# Nanobody substitutions at a 5-hydroxyisourate hydrolase interface

Target, 5-hydroxyisourate hydrolase: MKKTASLLMLTTLAFAPAAFSAPAGTLSVHILDQQTGMPPSDVTVTLEKQQQDKWTPIASGKTDHDGRIKSLYPEDQDMQPGVYKVAFKTADYFHGKKLDSFFPEIPVLFTVTRTNEKLHIPLLLSQYGYSTYKGS

Starting nanobody: QVQLQESGGGLVQAGGSLRLSCAASGSISTFLGSDWDRQAPGKQRELVATIFSTGNIFYADSVKGRFTISRDNAKNTVYLQMNSLKPEDTAVYYCNAVLDSEEEGMKKYWGQGTQVTVSS

The predicted pose of the binder on its target:
């Protein structure tokens, strides 16, 4: 009678890290001061979505040392189609430089037509005016 | 590389006129805005005029009614028409532009400056 050796087969279950494809960076902004050519840091930018003729707060952030917010929309949420508003809170930037600002803030309304559409909103800023456009 | 080149400076008598040009060259996707600045000897640089891509224009109070900023989109050139020149307009004039390029995105570029001298 042959002794049956039980071979303990150690199956290592390789847990693949959860394939969490967060929609990182679906909305980014960039501010440049036209007069200095330098990016304003620590500028507050808010994001709201229009829902039933009201503005619903979605996010708020501050620009980094390059004048950017790389991911203003929450990375753990899908960005749904609709009308959105970013508001660049630029007055404090000028007041900190002891300059007047014509604009208390700069609102930019834009339309999102696809879920998780990648969007970039540049702002060229001065005391006297601004330019914005759909960025790349 | 994007480059800006000023031209049109020189010597002119008080009451005269000059037209400065600022030509942009290189790979330019989008024009966003431009300034003319000036710096007189021993003084800080000051803003003279601004034009945005929207066509909005602003002037320093010291030049309002005498200077006109404009842009030719086809030539990627910004102009400063300076009329009724005064000795106090004597300075080096610098153009600058904010351009969006494929290589660098939104960035400000400066010219080397052109001398304007207004004699009495």
């Amino acid at each position: 009678m042959k002794k049956t050796a039980s071979l303990l087969m150690l199956t290592t279950l390789a847990f693949a890290p959860a394939a969490f494809s967060a929609p990182a960076g679906t909305l980014s902004v960039h501010i440049l001061d036209q007069q200095t050519g330098m990016p304003p840091s620590d500028v507050t930018v808010t994001l709201e979505k229009q829902q039933q003729d009201k503005w619903t707060p979605i996010a708020s952030g501050k620009t980094d040392h390059d004048g950017r917010i790389k991911s203003l929309y929450p990375e753990d949420q899908d960005m749904q189609p609709g009308v959105y508003k970013v508001a660049f809170k630029t007055a404090d930037y000028f007041h900190g430089k002891k300059l007047d600002s014509f604009f208390p803030e700069i609102p930019v309304l834009f339309t999102v037509t696809r879920t998780n559409e990648k969007l970039h909103i540049p702002l060229l800023l001065s005391q006297y005016g601004y330019s914005t456009y759909k960025g790349s | 590389q994007v480059q800006l080149q000023e031209s049109g400076g020189g010597l002119v008598q008080a009451g005269g006129s000059l037209r400065l040009s600022c030509a942009a060259s290189g790979s330019i996707s989008t024009f966003l805005g431009s300034d003319w600045d000036r710096q007189a000897p021993g003084k800080q640089r000051e803003l003279v005029a601004t034009i945005f891509s929207t066509g909005n224009i602003f002037y320093a109070d010291s030049v309002k009614g005498r200077f006109t900023i404009s842009r030719d989109n086809a030539k990627n050139t910004v102009y400063l028409q300076m009329n009724s020149l005064k000795p106090e307009d004597t300075a080096v004039y610098y153009c600058n532009a904010v351009l969006d390029s494929e290589e660098e995105g939104m960035k400000k570029y400066w010219g080397q400056g052109t001398q304007v001298t207004v004699s009495s």

The site spans target strand residues H30–L32, R68, P122–L124, Y130 and S131, and loop residues Q34–G37, S126, Y128, G129 and Y133. Numbering is sequential along each chain, and residues not marked as the target's belong to the nanobody. All structures and outcomes are computed, with no experimental measurement behind them. Each trial modifies the baseline, the best design so far.

## Trial 1: F52L and K108R

In CDR2, F52 rests against target G129 and Y130. In CDR3, K108 hydrogen-bonds to the backbone of target Q34 and Q35. With both replaced, predicted affinity falls sharply. No reliable binding geometry emerges, and neither substitution can be singled out.

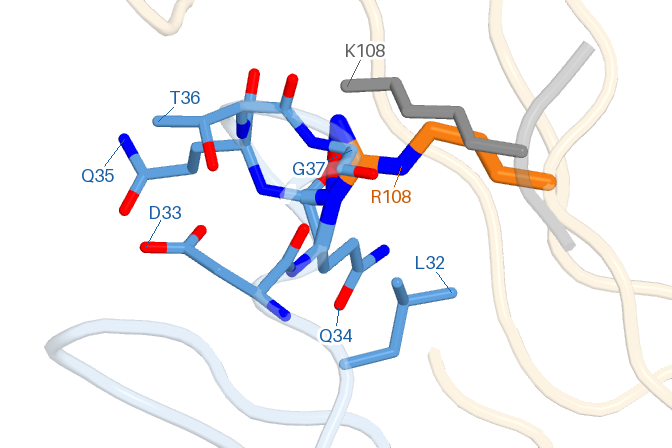
K108R beside target L32–G37, with the old side chain gray, the new one orange and target residues blue. Here and below, any dashes link polar atoms that lie close in one sampled model; a bond that most other predictions lack is treated as absent in the text.

## Trial 2: T30H

T30, in CDR1, has no consistent contact with the target. The histidine variant ranks better and becomes the baseline. H30 lies against target Y133, plausibly because its ring reaches a surface that threonine cannot. L32 also gains target L124, and S53 hydrogen-bonds to target S131, while framework L47 leaves target Y128.

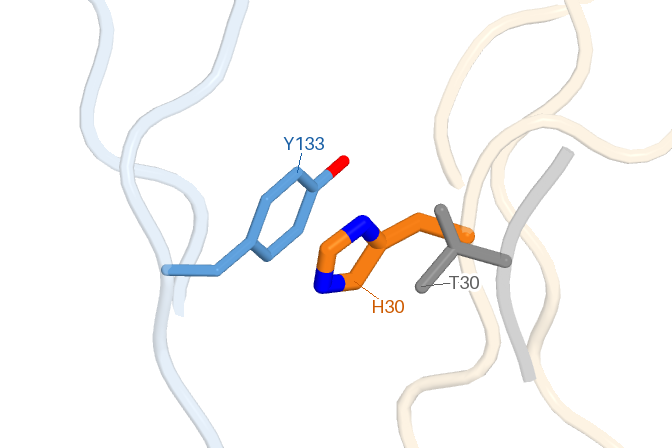
T30H beside target Y133.

## Trial 3: F52L and K108E

F52 now contacts target Q34, S126, G129 and Y130, and K108 retains its backbone hydrogen bonds. This pair gives a far poorer predicted binder, which cannot be placed with confidence. Glutamate cannot donate hydrogen bonds as lysine does, but the loss of the phenyl ring may also matter.

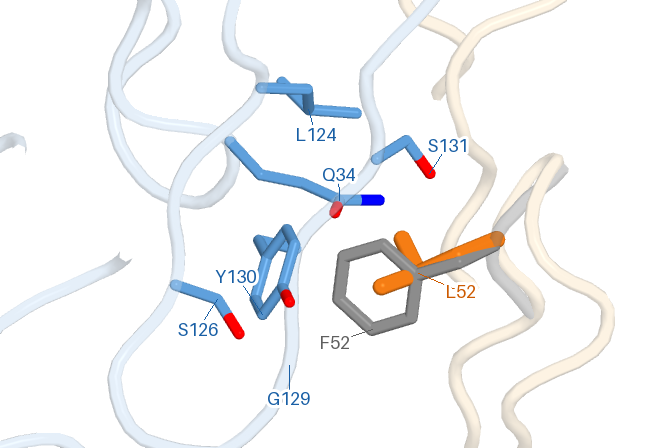
F52L, overlaid on the earlier pose, near target Q34, S126, G129 and Y130.

## Trial 4: S34Y and T54Y

S34 in CDR1 only grazes target Q34, as T54 in CDR2 does target Y130 and S131. Predicted affinity rises, and both substitutions are carried forward. Y34 remains marginal, whereas Y54 spreads over target S126, G129 and Y130, making it the likelier contributor, though the pair changes together. I51 gains a backbone hydrogen bond to target Q34, and L32 loses one to target S131.

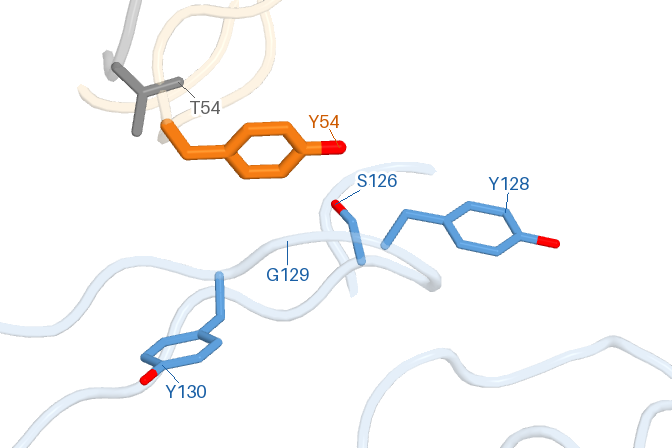
T54Y near target S126 and Y128–Y130, with the old binder overlaid on the new pose.

## Trial 5: Y34A and I51E

Y34 hardly meets target Q34, to which I51 in CDR2 makes a backbone hydrogen bond. The result is a better predicted binder and the new baseline. Both positions keep their roles, and F52 gains target Q35. These contacts do little to explain the improvement or to assign it to either substitution.

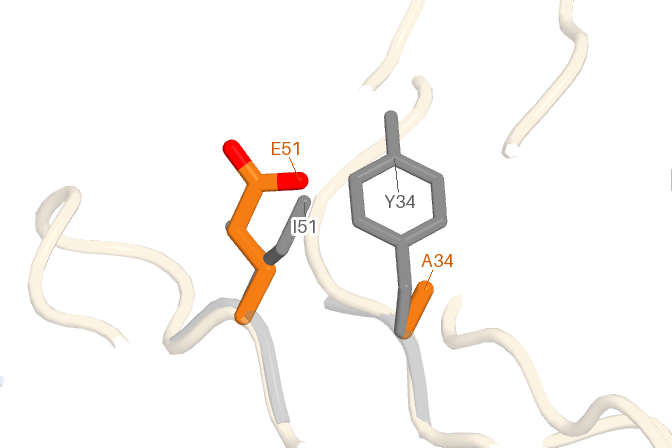
I51E and Y34A, with no target residue close enough to draw.

## Trial 6: F52V and S53R

F52 sits against target Q35 and S126. S53 contacts target L124 and hydrogen-bonds to target Q34 (through backbone) and S131. The variant ranks worse. V52 shifts to target G129–S131, R53 loses serine's bonds, and Y54 leaves target G129 and Y130. New hydrogen bonds from D35 and T50 apparently fail to compensate for this rearrangement.

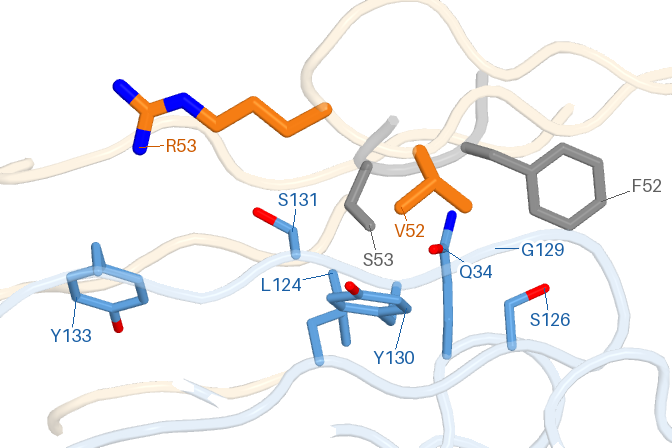
F52V and S53R near target Q34, L124, S126 and G129–S131.

## Trial 7: T50S

T50, in CDR2, is only marginally in contact with target Q34. With serine, predicted affinity falls. S50 hydrogen-bonds to target Q34 and Q35, but F52 loses target S126. Threonine's methyl group may help position the loop; extra hydrogen bonds do not guarantee a gain.

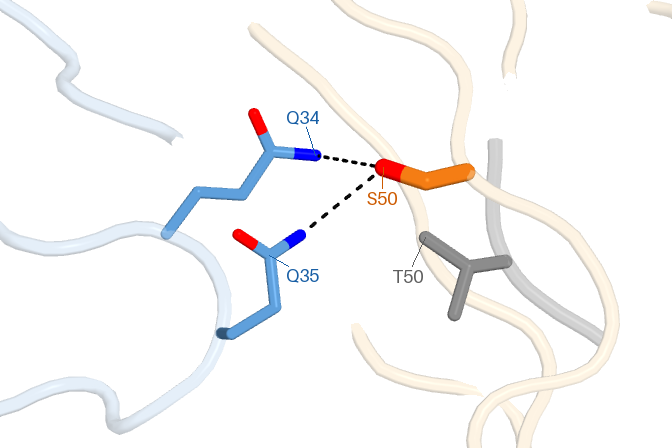
T50S beside target Q34 and Q35.

## Trial 8: T50S and S53R

T50 skims target Q34, while S53 engages target Q34, L124 and S131. Replacing both ranks far worse. S50 forms no hydrogen bonds to the target this time, R53 merely brushes target S131, and Y54 loses target G129. The lost serine interactions at position 53 are a likely cause.

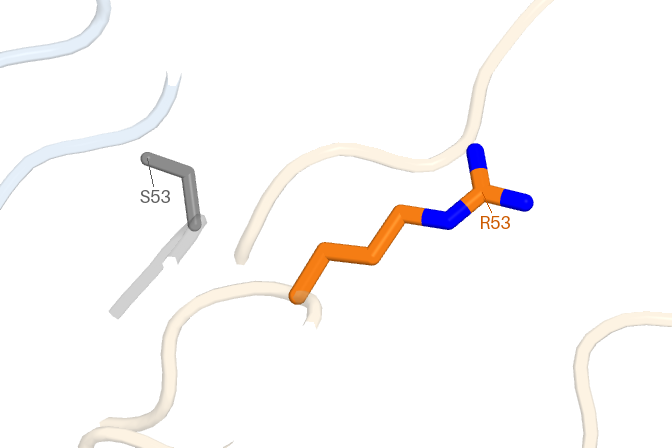
S53R, with the old binder overlaid on the new pose and no target residue close enough to draw.

## Trial 9: Y54T and N56G

Y54 covers target G129 and Y130, while nearby N56 has no stable target contact. Predicted affinity drops steeply. T54 scarcely reaches the target, G56 adds no contact, and E51 loses its backbone bond to target Q34. Removing the ring probably matters, although glycine could also loosen the loop.

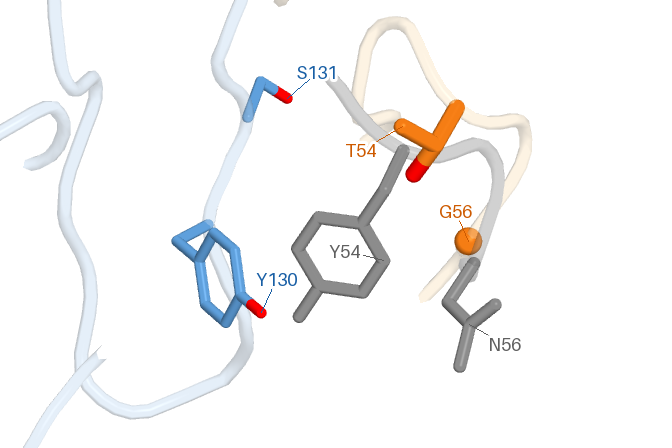
Y54T and N56G with target Y130 and S131, the old binder overlaid on the new pose.

## Trial 10: S53R

Here S53, with its bonds to target Q34 and S131, is replaced alone. The design is a much poorer predicted binder. R53 keeps only a glancing contact with target S131, and E51, F52 and Y54 each lose an interaction. Arginine seems too large for serine's place beside target L124.

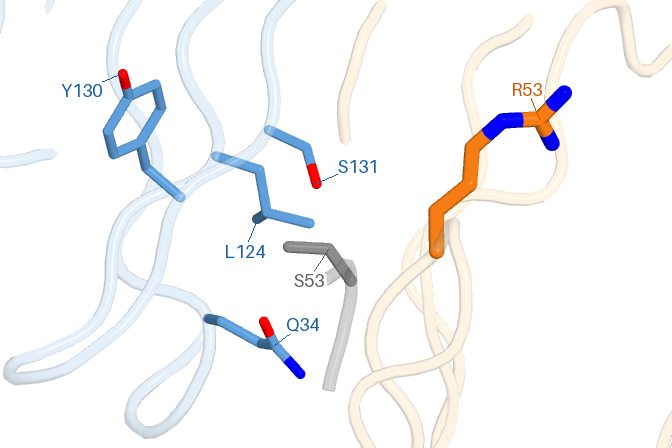
S53R near target Q34, L124, Y130 and S131.

## Trial 11: S53R and Y54T

S53 and Y54 together engage target Q34, L124 and G129–S131. The double substitution ranks far worse. R53 moves to target Y133, H30 loses that residue, and T54 has no lasting contact. Arginine's new partner appears to be a poor trade for the original CDR2 interactions.

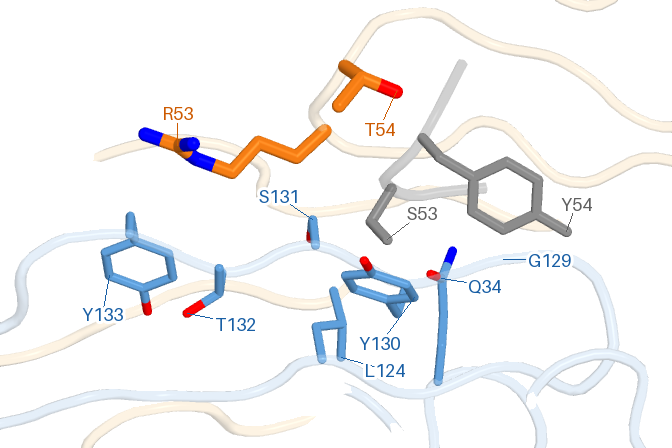
S53R and Y54T near target Q34, L124 and G129–Y133.

## Trial 12: F52L

F52, against target Q35 and S126, is now changed alone. Predicted affinity falls. L52 only grazes target Q34 and S126, suggesting that hydrophobicity is insufficient without the ring's reach and flat face.

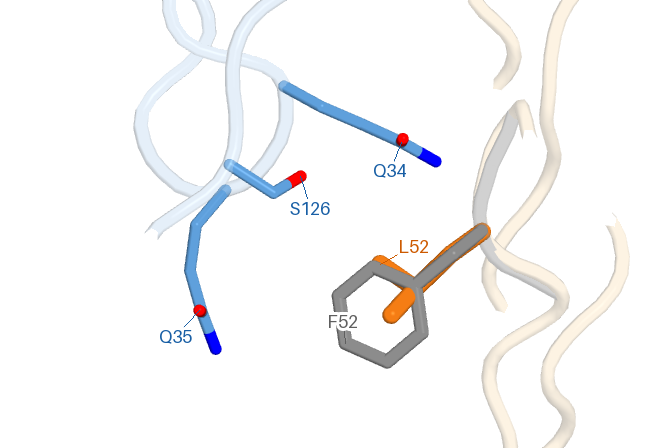
F52L near target Q34, Q35 and S126.

## Trial 13: Y54T

Y54, lying over target G129 and Y130, reverts to the starting threonine. On its own, this ranks far worse. T54 makes no persistent contact, L32 loses target L124, and E51 and F52 lose target Q34 and Q35, respectively. The tyrosine may therefore steady the wider interface, consistent with a role in trial 4's gain.

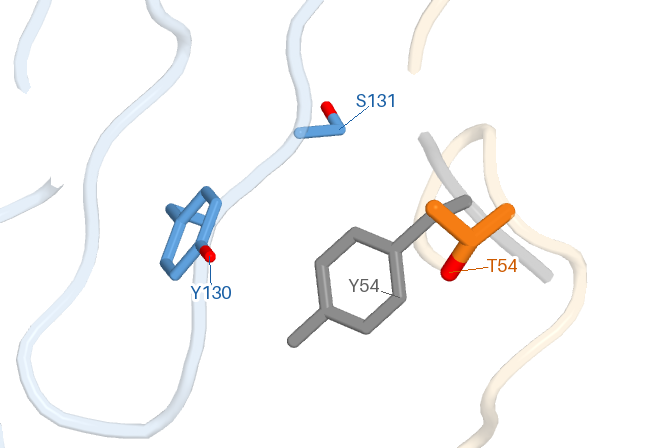
Y54T near target Y130 and S131, with the old binder overlaid on the new pose.

## Trial 14: Y54W and K107F

Y54 contacts target G129 and Y130, and K107 in CDR3 lightly touches target L32. The outcome is a far poorer predicted binder. W54 additionally reaches target S126 and Y128, and F107 stays peripheral, but S53 loses its bond to target S131 and M106 loses target I31. The larger ring may displace its neighbors, though K107F could equally be responsible.

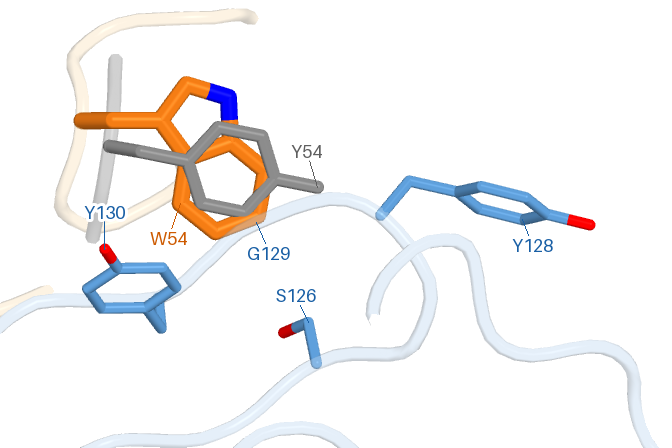
Y54W near target S126 and Y128–Y130.

## Trial 15: Y54N

Asparagine replaces the Y54 ring that rests on target G129 and Y130. Predicted affinity falls, though less than with threonine. N54 hardly reaches target Y130 and S131, and S53 loses its backbone bond to target Q34. A small polar side chain seems unable to replace the aromatic surface.

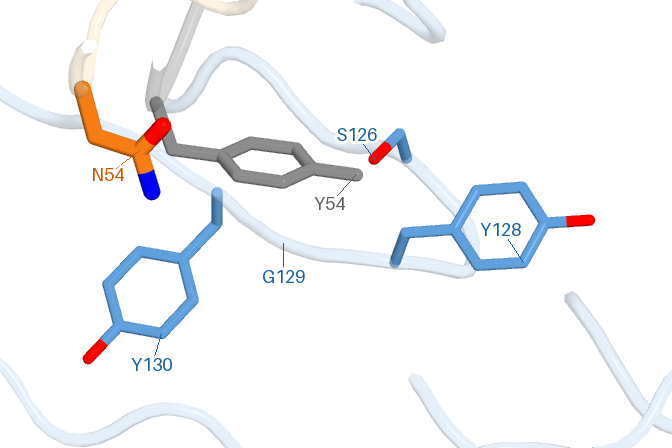
Y54N near target S126 and Y128–Y130.

## The best design and what the target favors

The best design comes from trial 5 and carries T30H, S34A, I51E and T54Y. It ranks far better than the start and has a confidently predicted interface.

Final nanobody: QVQLQESGGGLVQAGGSLRLSCAASGSISHFLGADWDRQAPGKQRELVATEFSYGNIFYADSVKGRFTISRDNAKNTVYLQMNSLKPEDTAVYYCNAVLDSEEEGMKKYWGQGTQVTVSS

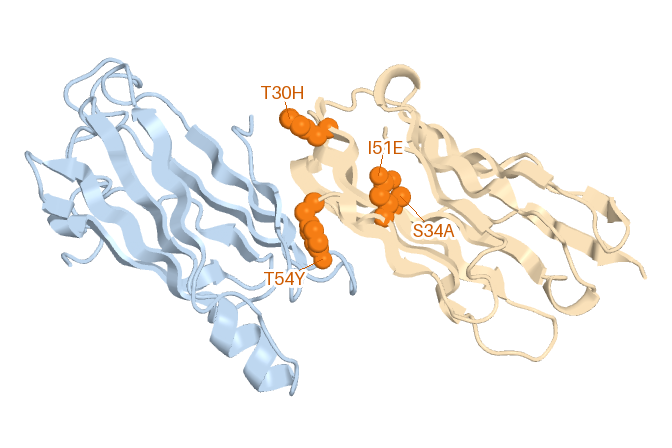
The final complex, with the target pale blue, the binder pale orange and side chains that differ from the start as orange spheres.

The predictions favor a CDR2 with a small polar residue between two aromatics: F52 against target Q35 and S126, S53 hydrogen-bonded to target Q34 and S131, and Y54 over target G129 and Y130. They also favor histidine at position 30 against target Y133. A34 and E51 are supported only as a pair.

In CDR3, hydrophobic V98 and M106 cover target L32 and L124, D100 hydrogen-bonds to target Y133, and K108 bonds to the backbone of target Q34 and Q35. None is varied alone, so their importance is inferred from the modelled contacts.

The predictions disfavor serine at 50, leucine at 52, arginine at 53, and threonine or asparagine at 54. F52V, Y54W, N56G, K107F, K108R and K108E appear only in unsuccessful pairs, leaving their individual effects unresolved. New contacts are best avoided when they cost the existing fit of CDR2.